Client: The target is a 2'-5' RNA ligase from Actinomycetes: MRPDGRSRVARAGRRAVGGSGRDTGRVGHTVLQLPVRALEPLVRRHLLDETPSLTAPDPATVCAHITLLGPFVHHRDVDAELLAALSRLLASAASFEFELTGIRSFPSGPVYLAPDPAEPLRHLTERLTEAFPAWLPYGGAFDEVVPHLSIGHDLTPGERAELELRLPIPVRAEVVDLTWWSPTSVRTLVRFPLGPELLAG

The starting minibinder is: MITIEEIKKFVEAGVTDLDEIVDVVEKIQNQPELIKPIFKAADNEKNKEIKKQYSILLFLVLSDGGGPKLKR

Modelled complex:
Amino acid sequence: MRPDGRSRVARAGRRAVGGSGRDTGRVGHTVLQLPVRALEPLVRRHLLDETPSLTAPDPATVCAHITLLGPFVHHRDVDAELLAALSRLLASAASFEFELTGIRSFPSGPVYLAPDPAEPLRHLTERLTEAFPAWLPYGGAFDEVVPHLSIGHDLTPGERAELELRLPIPVRAEVVDLTWWSPTSVRTLVRFPLGPELLAG
Amino acid sequence: MITIEEIKKFVEAGVTDLDEIVDVVEKIQNQPELIKPIFKAADNEKNKEIKKQYSILLFLVLSDGGGPKLKR
């Protein structure tokens, strides 16, 4: 330890974060996403294994998610007007329940879980795109949006067997996260409550 | 500016250098017309490991690795 009280943090990490952080701070985008905490241990493990550039996210950020709208605004363009508009829209959307039911794969490679029913998720994406028409799901790359929870690419036989025993996994959709994703970091910026669940009868 | 051929080379090399990864991702994000060609390259790739690397790149660019059908 230095007797003059100089911080080890300043020597150890400041240059790597500060210099690269400014340039990497312009890279990335936000995503409007539904967090699914029940899958966080599995998804976080695969995320960190598959993207070694990523610093481990803090515990408040839930990486296991279903994308509602992404890419969304650049994190530097998030302002009070946007947040107020998001808050009003999401508070007017009812909370709902669904189950994660099946292990599937996209042609591009990722393994995912499928929500059932998917319609409330599609409806929420439709409302968001109507309110923010400059922002197309996946930059407009797909003809159809399929709600899904991505896990990773290669489930081991043990992971698959354990996951299959857990299915179906009930989920309550109660919040939507505005999360910044970049090659080096993932951080939930704001968590928006959905409105009360509609009663069936 | 980056080309689809440079992206293919990047993916096949399995680059782990952080500054290079950030640079490639930033360039793609500034050229959104490249997203569809990258998905097509991933779909056509027969080598499972290289296909996975395309999907990881797309995840870094989009924060989500896919959907069922490309826009025509």

Consultant: Every structure and outcome here is a prediction, with no experiment behind it.

Client: What does G66S do? This binder loop glycine only grazes the target's F106, Y138, F142 and H148.

Consultant: The mutant is predicted to bind worse, so the parent stays. Serine rests against target F106 and P110, but the binder shifts and its L60 leaves target T51. Even a small side chain may crowd this aromatic site.

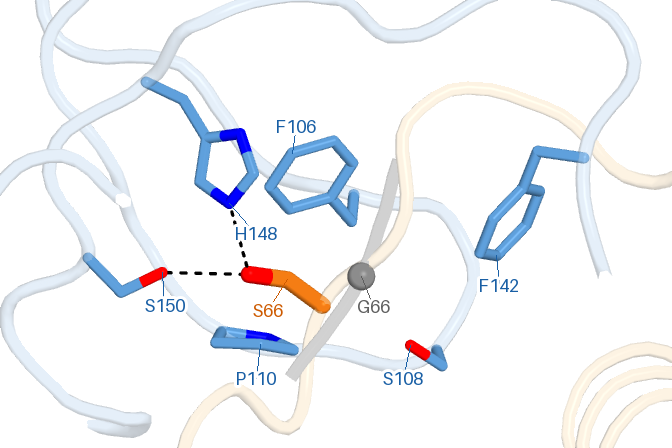
G66S near target F106, P110 and F142, with the old residue gray, the new one orange and target residues blue. Only one of the repeated predictions is pictured each time, with dashes for its possible hydrogen bonds; only those that persist from model to model count as bonds in the text.

Client: And G66E, among the same rings?

Consultant: It is strongly disfavored by the calculation, and no reliable binding arrangement emerges. Glutamate probably adds the cost of burying a charge to the crowding.

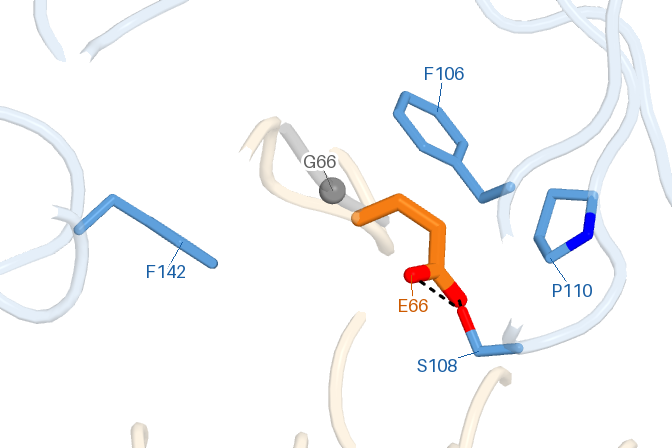
G66E with target F106, S108, P110 and F142.

Client: What about D19E in the binder's second helix, where aspartate has no consistent partner?

Consultant: It is predicted to be harmless, but brings no advantage and is not kept. Glutamate only brushes target R15, apparently too little to matter.

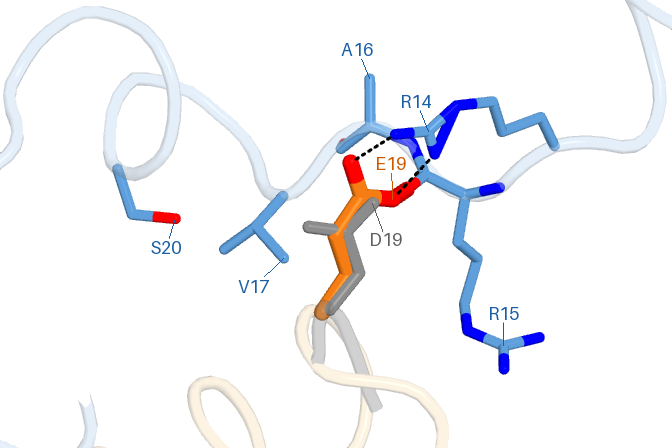
D19E near target R14 and R15.

Client: Binder loop residue G67 lightly touches target F106 and F142. How does G67Y fare?

Consultant: It is predicted to destabilize the complex. Tyrosine merely skims target F106, S108 and P110, while binder L60 loses target T51 and the binder's L62 backbone loses its hydrogen bond to target H29. The ring seems to disturb neighboring contacts without finding a pocket.

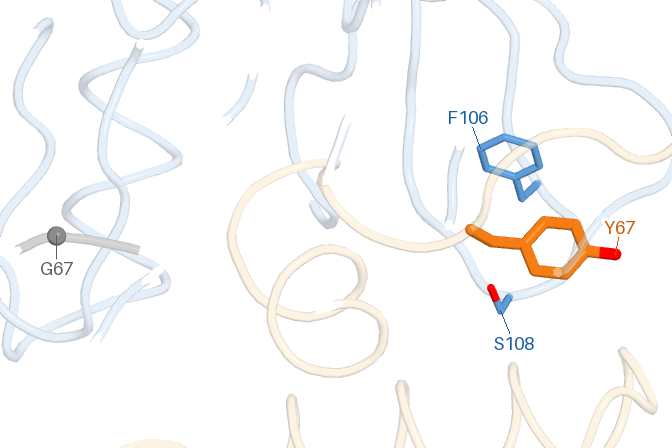
G67Y beside target F106 and S108.

Client: In the binder's fourth helix, F59 lies against target L47 and W181. What happens with F59M?

Consultant: This mutant is predicted to bind better and becomes the parent. Methionine keeps L47 but gives up W181, and the binder resettles: its L18, V22 and Q29 gain contacts with target P52, T184 and H29, respectively, while losing others. A flexible hydrophobic chain may allow a better overall fit than the rigid ring.

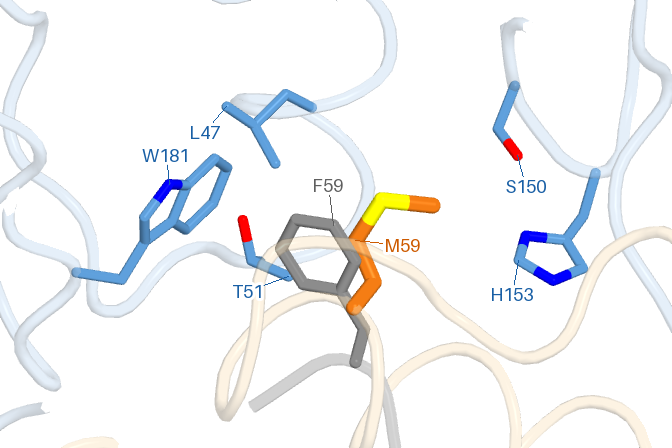
F59M with target L47, T51 and W181.

Client: Binder loop residue S63 now hydrogen-bonds to target H65 through both backbone and side chain, and touches target W181. What about S63L?

Consultant: It is predicted to be very damaging, leaving no trustworthy pose. Leucine is probably too bulky for a spot where the backbone runs so close to the target.

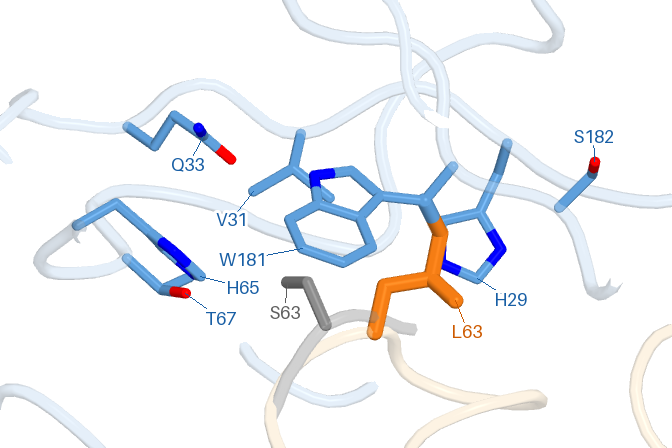
S63L among target H29, H65, T67 and W181.

Client: And G67N? In this parent, the loop glycine just grazes target F106.

Consultant: The calculation favors it, and it is carried forward. Asparagine nestles against target Y138, F142 and V145 and hydrogen-bonds to the backbone of target E144 and V146. Unlike tyrosine, the compact amide seems to fasten the two loops together, outweighing contacts lost by binder M59 and L70.

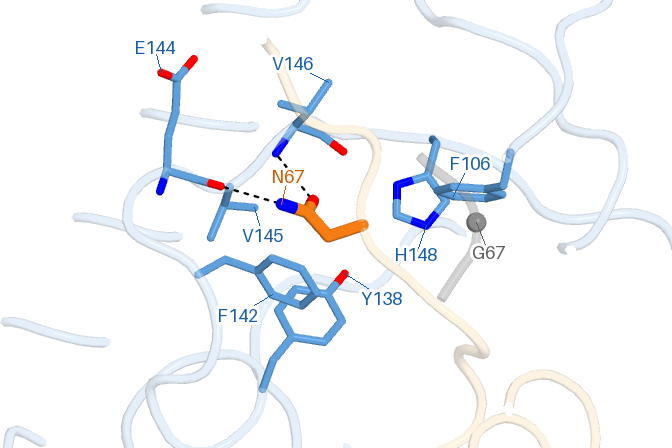
G67N with target Y138, F142, E144, V145 and V146.

Client: Q29, in the binder's second helix, now touches target G28 and hydrogen-bonds to the backbone of target W181. What does Q29I do?

Consultant: The replacement is predicted to be harmful. Isoleucine contacts target G28 and H29, but its side chain cannot hydrogen-bond, which likely explains the loss.

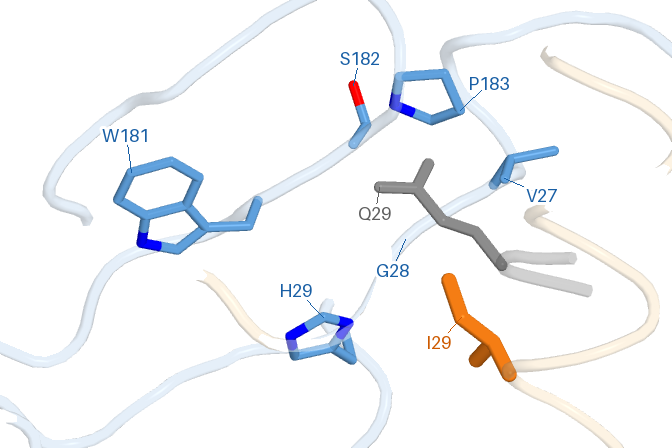
Q29I near target G28, H29 and W181.

Client: What about Q29A at that same site?

Consultant: It is also predicted to bind worse. Alanine makes no lasting contact, the binder shifts, and its L60 leaves target T51. Both replacements suggest that glutamine's hydrogen bond helps position the helix.

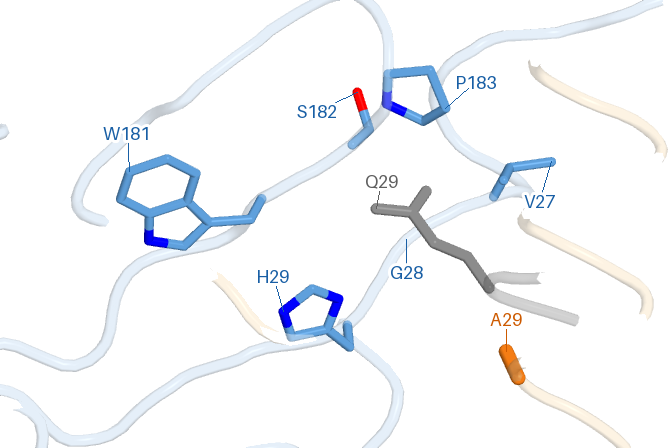
Q29A with target G28, W181 and S182.

Client: K36, in the binder's third helix, leans on target A141. How does K36L turn out?

Consultant: It is disfavored by the calculation. Leucine meets target F142 instead, the pose moves, and binder Q29 loses its bond to target W181. The new hydrophobic contact may draw the binder out of its better position.

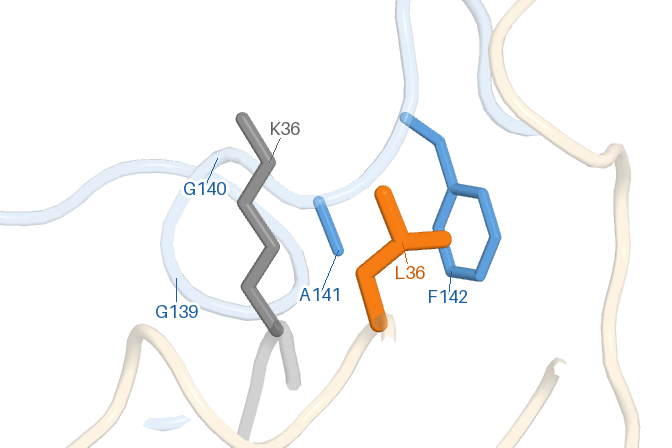
K36L beside target A141 and F142.

Client: What about L70F, where the binder's loop only brushes target E144?

Consultant: It is predicted to be tolerated, without gain, so the parent stands. Phenylalanine only skims target V146, so its extra surface probably goes unused.

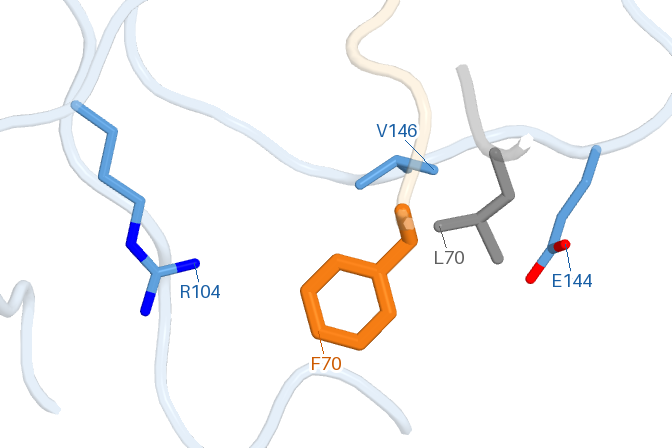
L70F near target R104, E144 and V146.

Client: And N30E? This asparagine in the binder's second helix has marginal contact with target V27.

Consultant: Predicted binding is essentially unchanged, and asparagine stays. Glutamate touches V27 just as lightly, which suggests a peripheral position.

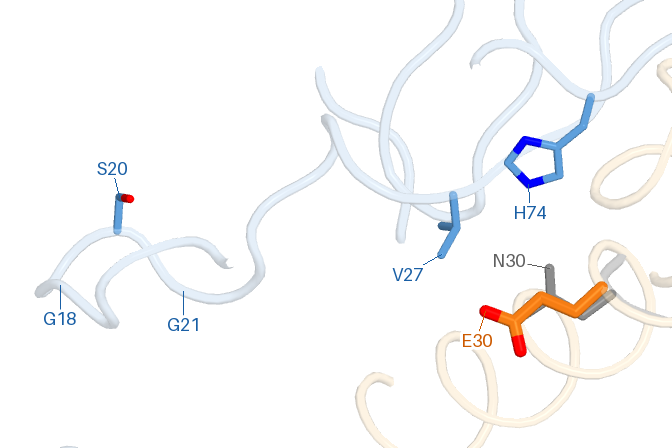
N30E with target V27 and H74.

Client: What does S63G do, given that loop serine's bonds to target H65 and contact with target W181?

Consultant: It is predicted to stabilize the complex, and this mutant becomes the parent. Glycine keeps the backbone bond to H65, while binder I35 and L70 gain contacts with target Y138 and E144, respectively. Together with S63L, this suggests that small size or backbone freedom matters more here than the hydroxyl.

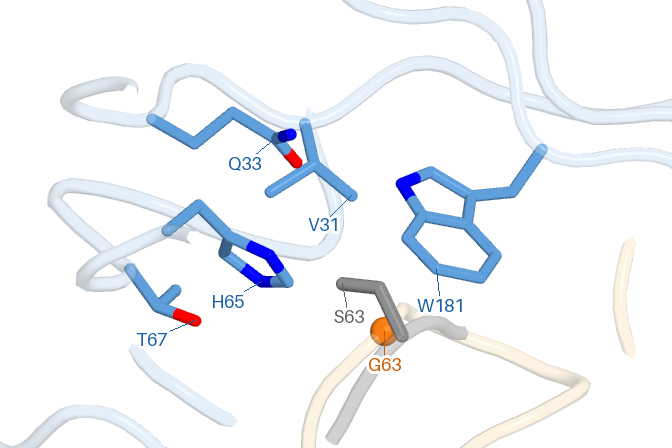
S63G among target H65, T67 and W181.

Client: Its loop neighbor D64 hydrogen-bonds to target T67, Y138 and H148. What happens with D64S?

Consultant: The mutant is predicted to bind worse. Serine still lies against Y138, but those hydrogen bonds disappear. It probably lacks the reach and charge that let a carboxylate bridge these polar groups.

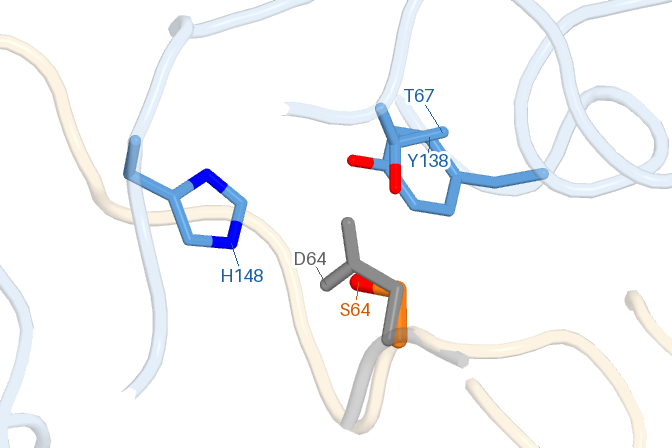
D64S with target T67, Y138 and H148.

Client: L60, in the binder's fourth helix, sits against target T51 and L54. How about L60H?

Consultant: It is predicted to be very harmful. Histidine keeps T51 but trades L54 for target P183, the binder shifts, and its Q29 loses the bond to target W181. A polar ring likely suits this hydrophobic patch poorly.

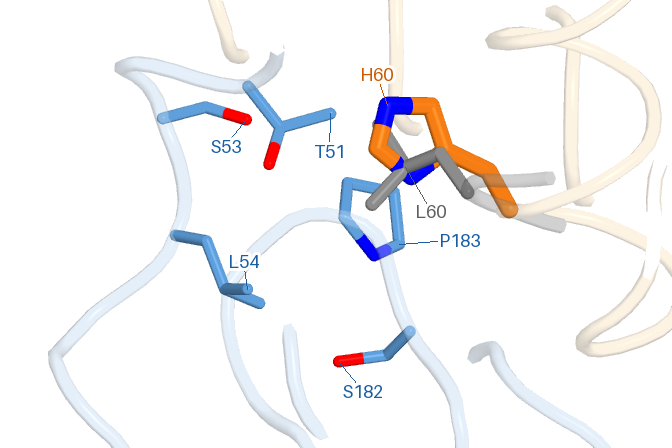
L60H near target T51, L54 and P183.

Client: Binder loop residue P68 contacts target F106, Y112, V146 and H148. What does P68R do?

Consultant: It is predicted to be tolerated but no better, so proline stays. Arginine retains F106 and V146 but brings its positive charge near target R104, and binder L70 loses contacts. The contacts do not explain why this costs so little.

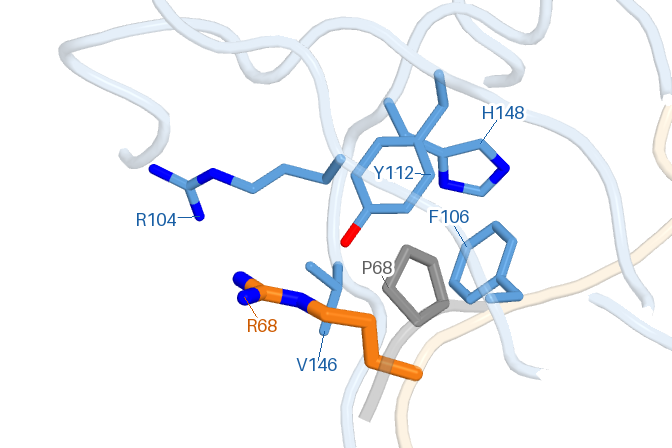
P68R with target R104, F106 and V146.

Client: Which design comes out best?

Consultant: F59M+S63G+G67N, which is predicted to bind far better than the start: MITIEEIKKFVEAGVTDLDEIVDVVEKIQNQPELIKPIFKAADNEKNKEIKKQYSILLMLVLGDGGNPKLKR

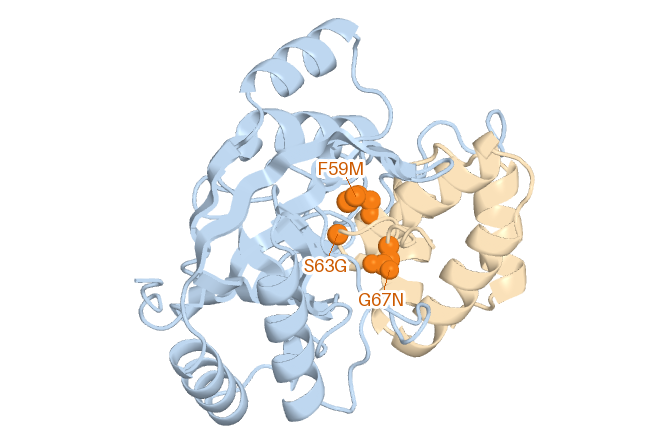
The final complex, with the target pale blue, the binder pale orange and the replacements F59M+S63G+G67N as orange spheres.

Client: What does this target want from a binder?

Consultant: The predictions favor a closely fitting binder loop, with glycine at 63 and 66, aspartate at 64 for target T67, Y138 and H148, and asparagine at 67 for the target backbone at E144 and V146. On the binder's helices, they favor flexible methionine at 59 beside target L47, leucine at 60 against target T51 and L54, glutamine at 29 for the backbone of target W181, and lysine over leucine at 36.

Binder positions 19, 30, 68 and 70 appear indifferent to the replacements tried. The calculation disfavors tyrosine at 67 and removing the hydrogen-bonding groups at 29 or 64, and it most strongly disfavors bulk at 63, a large charged side chain at 66 and a polar ring at 60.